Shaping a minibinder against an AsnC family regulator

The surface covered by this binder runs from a helix, across neighboring strands, to a loop, and it mixes hydrophobic side chains with acidic ones. It belongs to an AsnC family transcriptional regulator from Rhodobacterales.

Target sequence: MTMDELDQKILGLLSADARISLATMARRLRVARSTAQARLERLETNGVIAGYTVKLGEAAKAARLRATVLLEIDLRVQAAILQKLRTLPEIERIVTSSGRIDLMLQIAANSTPQLDKVLDVIGEIPGVRDSESLIHLTTKLDRAV

The starting design, a helical minibinder of 76 residues: DRRILRKLLRRAKIAEARADSPEAKLKVAAVKWALKEARTKLDRIDRSSDPRERRRDRRKVRRKFRDARRILRKVE

Backbone model:
Amino acid sequence: MTMDELDQKILGLLSADARISLATMARRLRVARSTAQARLERLETNGVIAGYTVKLGEAAKAARLRATVLLEIDLRVQAAILQKLRTLPEIERIVTSSGRIDLMLQIAANSTPQLDKVLDVIGEIPGVRDSESLIHLTTKLDRAV
Amino acid sequence: DRRILRKLLRRAKIAEARADSPEAKLKVAAVKWALKEARTKLDRIDRSSDPRERRRDRRKVRRKFRDARRILRKVE
């Protein structure tokens, strides 16, 4: 829970380059390698670092088919709907929204048959009163802000 | 509305046969999905006794037809 300045600097370096070597990390932080190693291992063991992952490049992201799904649902069974939705690996994001739409989903699939299948599964979930699928055609802007 | 649906499905089938790029194939898939959703709503209108539900679904069907036409024009 409590992190000191060295811990924060280690996290900053890893956020910029998770493949930074221990030697380079120790040199930049002006500490012994053993000190940096012990601190890194502590951050991992304590769960401050929950894990590592990869960021996909534009070529990999551009190969995937994407859709936004808008759901009107029976709110009395929202928890069951969310539980089922969480089992679908194609769903990247689930958002509750204000207004007429209850849930907004962001979906990615590797093929049109896969996209069709996951959209069918979503629409058949008990408690989904209506669904509307907005298949993404051309990305006109994609900016990380 | 079912006559319009059949006409648009026929156009989509022709466009599907001619689609030769990933972009065209995706657009045809989007059209086919929109028409599938329109058919589902037309079936719901036929079963419904609630005038508000029928009117809302009819508006959604017309939007799906408009969307399908717009996309089809780009791939024909």

All structures and effects on binding described here were predicted by a model, not measured in a laboratory.

At the start, the binder's second helix laid Leu26, Ala30 and Trp33 against a hydrophobic patch that included the target's Leu119, Ile135 and Leu137. Farther along, lysines and arginines from the binder's second and third helices paired with the target's Glu72, Asp130 and Glu132.

The first trial changed the binder's Lys60 to Leu. The lysine had formed salt bridges with the target's Glu72 and Asp130 while sitting near the like charge of Arg100. Predicted affinity was about the same, and the starting design stayed in place. The leucine rested against the target's Glu132, which also gained a salt bridge from the binder's Arg63, so gains and losses may have balanced.

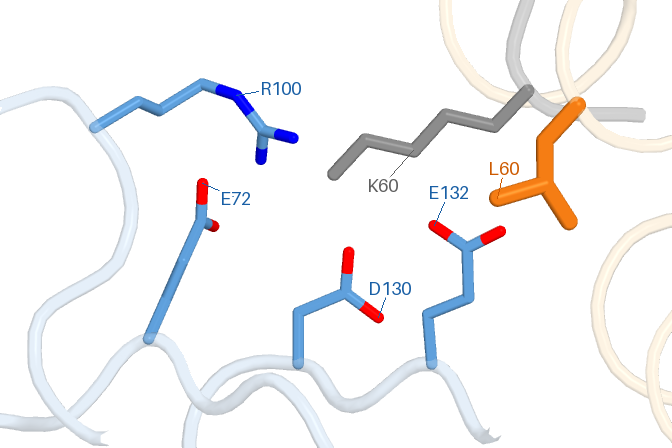
Lys60 to Leu, with the old side chain in gray, the new one in orange, and the target's Glu72, Arg100, Asp130 and Glu132 in blue. Here and below, any dashes link polar atoms that lie close in one sampled model; the text counts only contacts that most of the models share.

The second trial changed Lys27 to Arg, Glu37 to Ala and Arg44 to Pro in the binder's second helix. Lys27 had grazed the target's Leu137, Glu37 had hydrogen bonded to its Ser133, and Arg44 had held its Asp130 and the backbone of Arg129. The variant scored below the starting design and could not be placed reliably. Proline tends to disrupt helices, which may have compounded the loss of polar contacts.

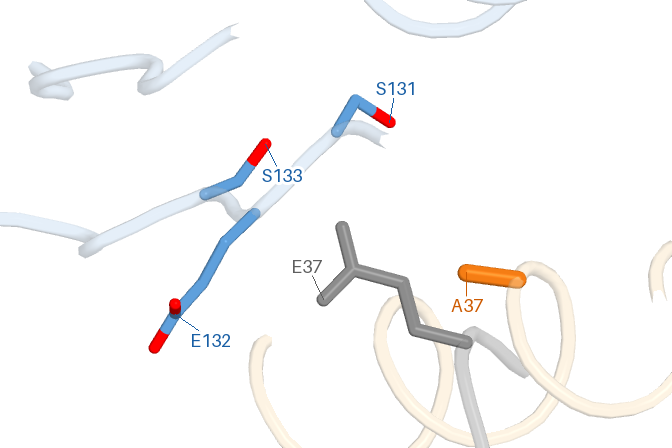
Glu37 to Ala, beside the target's Ser131, Glu132 and Ser133.

Next came Glu37 to Ala, Lys41 to Tyr and Ile71 to Val, at binder positions that had touched the target's Ser133, Asp130 and Leu137, respectively. Predicted affinity decreased. The tyrosine hydrogen bonded to the target's Asp130 and the backbone of Ser131, but the alanine and valine made no lasting contact, probably because they were too short.

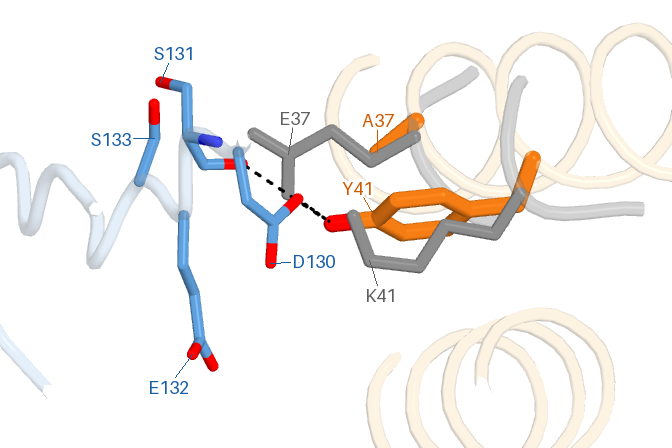
Lys41 to Tyr and Glu37 to Ala, with the target's Asp130 through Ser133.

The fourth trial changed only the binder's Ala30 to Leu, where a methyl group had rested on the target's Ile135. This was a far poorer predicted binder, with no dependable placement. The helix probably lay too close to the target here to fit a leucine.

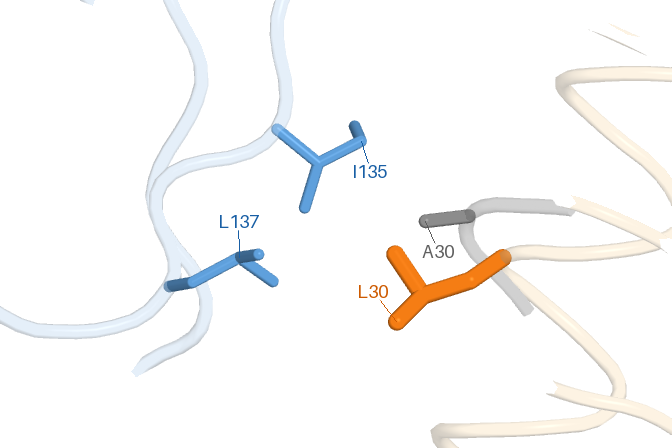
Ala30 to Leu, near the target's Ile135 and Leu137.

Another single substitution, Glu37 to Asn, replaced the binder residue that had hydrogen bonded to both the backbone and side chain of the target's Ser133. It scored below the starting design. Asn37 bonded to the backbone of the target's Ser131 instead, and the binder's Trp33 left Ser133 for new contacts on the target's helix. Glutamate's longer reach may have helped anchor the binder to the strand.

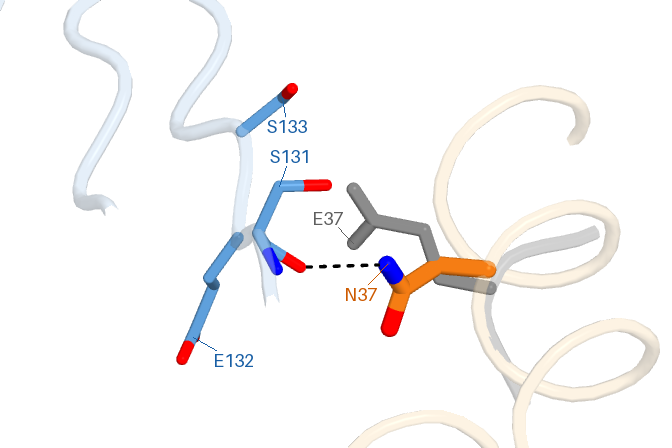
Glu37 to Asn, with the target's Ser131, Glu132 and Ser133.

The sixth trial combined Ala30 to Gln, Lys64 to Ile and Ile71 to Glu. The old residues had met the target's Ile135, Glu132 and Leu137, respectively. Predicted affinity decreased sharply, and the binder's position became uncertain. Crowding, a lost salt bridge and a charge facing a leucine could each have contributed.

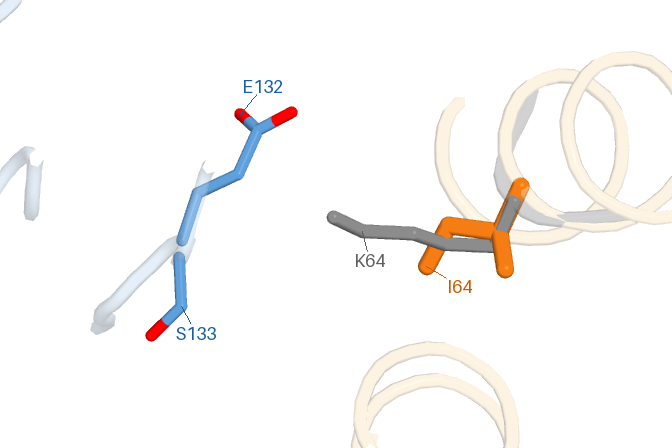
Lys64 to Ile, with the variant laid onto the earlier design's pose beside the target's Glu132 and Ser133.

The seventh trial changed Ala30 to Trp, Arg44 to Ser and Lys60 to Arg. The alanine had touched the target's Ile135, the arginine its Arg129 and Asp130, and the lysine its Glu72 and Asp130. The result was a poorer predicted binder that sat differently on the target. Trp30 lay against the target's Thr112, Leu115 and Ile135, Arg60 reached its Asp120 and Glu124, and Ser44 had no stable partner. The bulky ring may have forced the move.

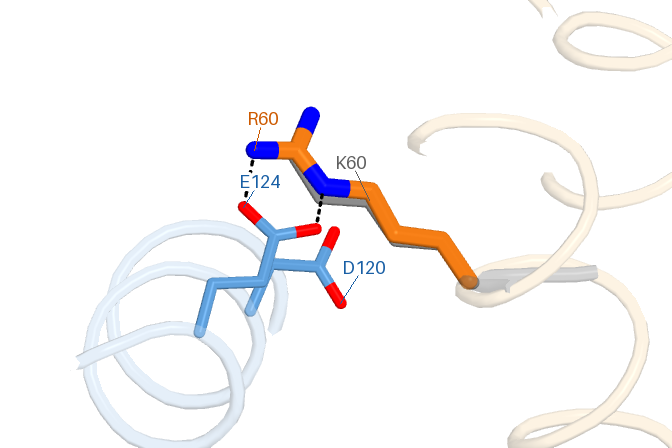
Lys60 to Arg, with the old binder laid onto the new pose near the target's Asp120 and Glu124.

Ala30 to Ser, Glu37 to Asp and Ile71 to Val followed, replacing binder residues that had contacted the target's Ile135, Ser133 and Leu137. This variant scored below the starting design. Ser30 still met Ile135, but Val71 lost contact and Asp37 sat near the target's Asp130. Repulsion between those aspartates might explain why the binder shifted and its Arg44 and Arg56 lost their salt bridges.

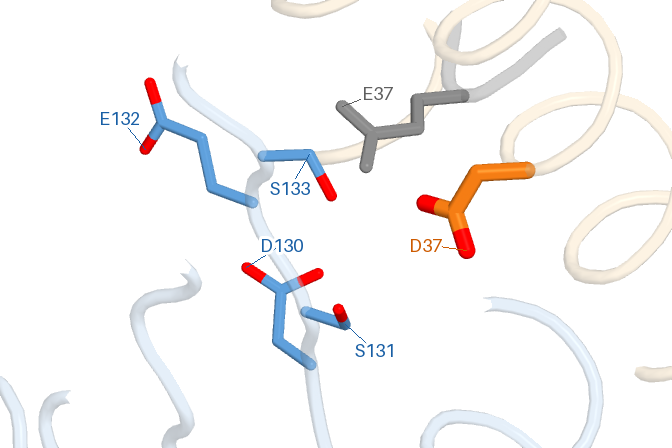
Glu37 to Asp, alongside the target's Asp130 through Ser133.

The ninth trial changed Ala30 to Met, Trp33 to Phe and Arg44 to Trp. Ala30 had touched the target's Ile135, Trp33 had covered its Leu119, Asp120, Ser133 and Ile135, and Arg44 had held its Arg129 and Asp130. Predicted affinity decreased. No trustworthy arrangement emerged, so contacts could not explain the result.

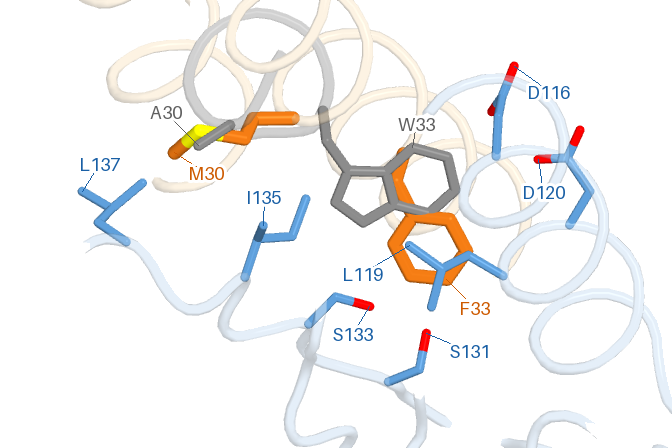
Trp33 to Phe and Ala30 to Met, with target residues including Leu119, Ser133 and Ile135.

The binder's Trp33 to Leu was then tried alone, removing that broad ring and its hydrogen bond to the target's Ser133. The variant scored about level with the starting design and was not kept. Leu33 still touched the target's Leu119 and Ile135, suggesting that the tryptophan's other contacts added little.

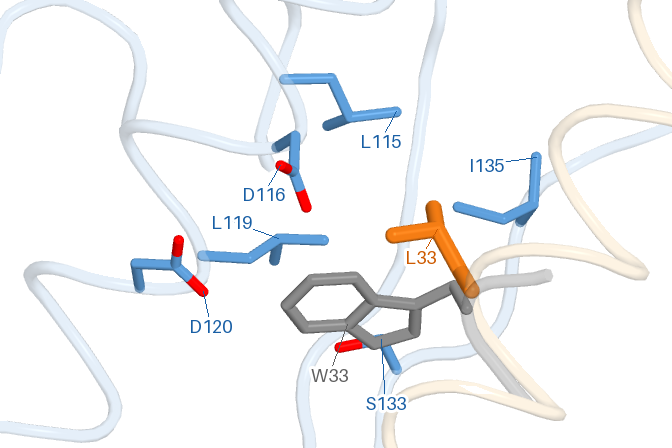
Trp33 to Leu, with target residues including Leu119, Asp120, Ser133 and Ile135.

The eleventh trial changed Lys27 to Ile, Lys60 to Met and Lys64 to Phe. Lys27 had brushed the target's Leu137, Lys60 had paired with its Glu72 and Asp130, and Lys64 with its Glu132. The variant scored far below the starting design, with no clear position on the target. Since losing Lys60 alone had been tolerated, the cost may have come from Lys64 or from removing several positive charges together.

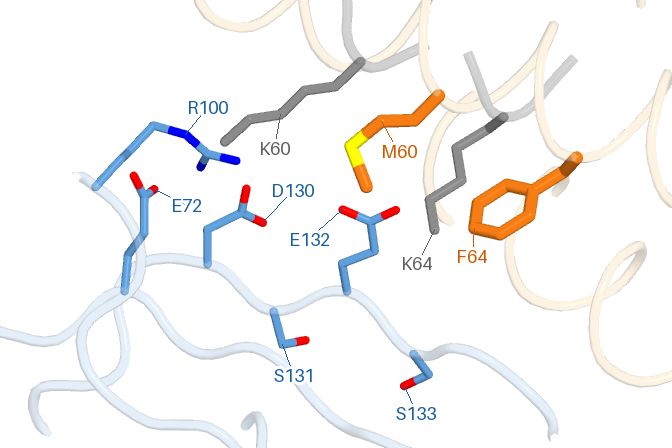
Lys60 to Met and Lys64 to Phe, with target residues including Glu72, Asp130 and Glu132.

The twelfth trial changed the binder's Ala29 to Phe. The alanine had only just reached the target's Thr112 and Ile135. Predicted affinity increased greatly, making this the best design so far. The ring settled against the target's Thr112, Leu115, Asp116, Leu119 and Ile135, while the binder's Trp33 gave up Ile135. Phenylalanine probably filled a largely hydrophobic space between helix and strand that alanine had left open.

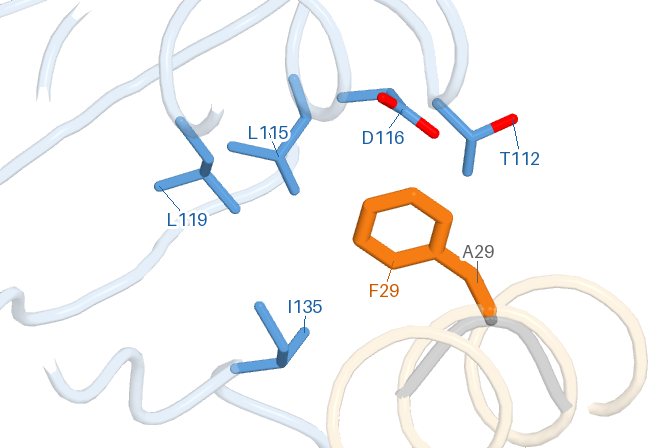
Ala29 to Phe, among the target's Thr112, Leu115, Asp116, Leu119 and Ile135.

With Phe29 carried forward, the next trial changed Ala30 to Trp, Lys36 to His and Arg56 to Leu. Ala30 had touched the target's Ile135, Lys36 had paired with its Asp116 and Asp120, and Arg56 with its Glu72. The variant scored far below the best design so far. Trp30 stayed on Ile135, but His36 scarcely reached Asp120 and Leu56 had no lasting contact. Lost salt bridges and added bulk were both plausible causes.

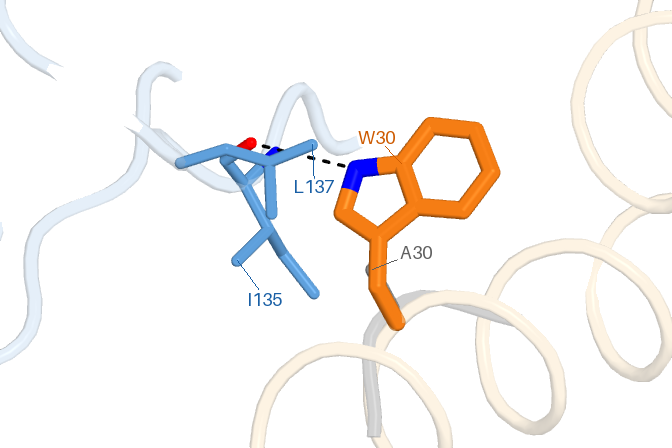
Ala30 to Trp, beside the target's Ile135 and Leu137.

The fourteenth trial combined Phe29 to Met, Ala30 to Ile and Arg56 to Glu. The ring had spanned the target's helix and Ile135, the alanine had also met Ile135, and the arginine had paired with its Glu72. A far poorer predicted binder resulted. Met29 kept most of the ring's contacts, but Glu56 formed no salt bridge. Ile30 reached the target's Leu137 while the binder's Leu26 and Ile71 lost it, perhaps because the larger side chain propped the surfaces apart.

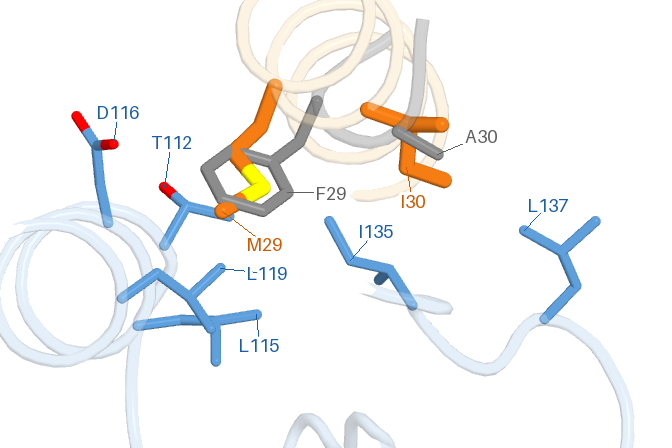
Phe29 to Met and Ala30 to Ile, with target residues including Leu115, Leu119, Ile135 and Leu137.

The fifteenth trial changed Ile4 to Arg, Lys27 to Tyr and Trp33 to Arg. Ile4, in the binder's first helix, had made no steady contact, Lys27 had grazed the target's Leu137, and Trp33 had covered its Asp116, Leu119, Asp120 and Ser133. The variant scored above the best design so far and replaced it, carrying all three substitutions forward. Tyr27 lay on the target's Leu137 and hydrogen bonded to its Thr138. Arg33 stayed against the target's Leu119 and formed salt bridges with its Asp116 and Asp120, a natural fit for a long side chain with a positive tip. Arg4 found no stable partner, so the other two were likelier contributors, though none was tested alone.

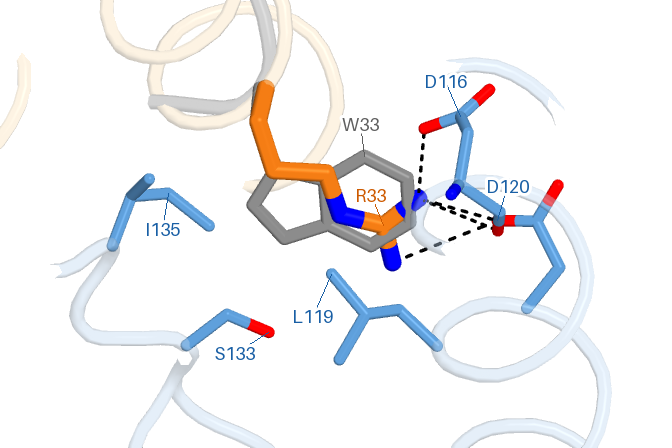
Trp33 to Arg, with target residues including Asp116, Leu119 and Asp120.

Then came Ala30 to Gly, Lys60 to His and Lys64 to Ala. The alanine had rested on the target's Ile135, and the lysines had paired with its Glu72, Asp130 and Glu132. Predicted affinity decreased. His60 hydrogen bonded to Asp130 and touched Glu132, but Gly30 hardly met Ile135 and Ala64 lost contact. Weaker charge pairing and glycine's poor fit in a helix may both have mattered.

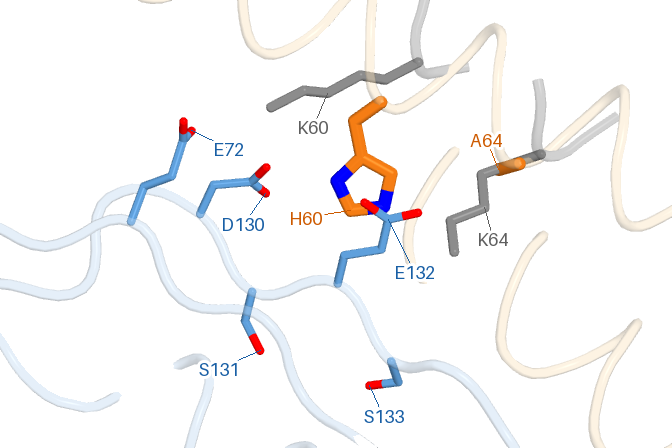
Lys60 to His and Lys64 to Ala, with target residues including Glu72, Asp130 and Glu132.

The seventeenth trial changed the binder's Phe29 to Arg, where the ring had touched the target's Thr112, Leu115, Asp116 and Ile135. It scored far below the best design so far. Arg29 contacted only Thr112, and elsewhere the binder lost the Tyr27 hydrogen bond and salt bridges from Lys36 and Arg44. A charged group was probably ill suited to this hydrophobic space.

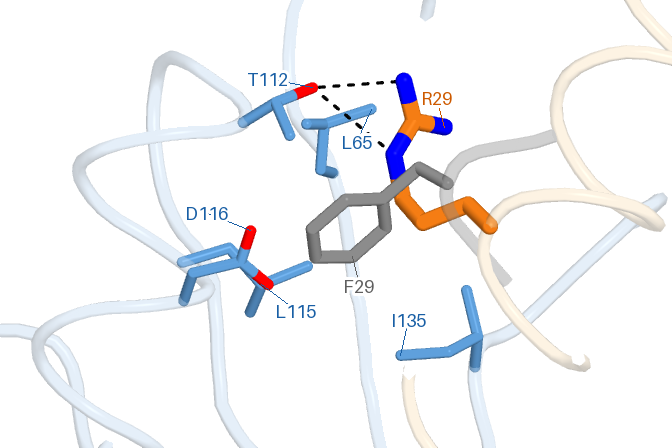
Phe29 to Arg, with target residues including Thr112, Leu115, Asp116 and Ile135.

The overall best design came from the fifteenth trial and carried Ile4 to Arg, Lys27 to Tyr, Ala29 to Phe and Trp33 to Arg. It scored far above the starting design, and its interface was predicted with confidence.

Final sequence: DRRRLRKLLRRAKIAEARADSPEAKLYVFAVKRALKEARTKLDRIDRSSDPRERRRDRRKVRRKFRDARRILRKVE

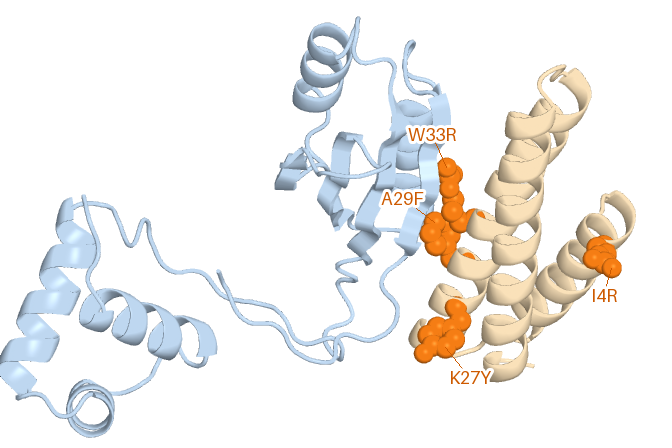
The whole final complex, with the target in pale blue, the binder in pale orange and side chains that differ from the start as orange spheres.

Against this target, the predictions favored a large hydrophobic ring at binder position 29, set between the target's helix and Ile135, with a small alanine beside it at 30. Tyr27 and Arg33 were favored in combination, the first meeting the target's loop and the second its Asp116 and Asp120. Around them, the best design kept Leu26 and Ile71 on the target's Leu137, Glu37 hydrogen bonded to its Ser133, and positive side chains at 36, 41, 44, 60 and 64 facing its acidic residues, although position 60 tolerated leucine.

The predictions argued against arginine at binder position 29, shortening Glu37 or removing several positive charges at once. Every variant that replaced Ala30 also scored lower, though only leucine was tested alone, so alanine remained the safest choice there.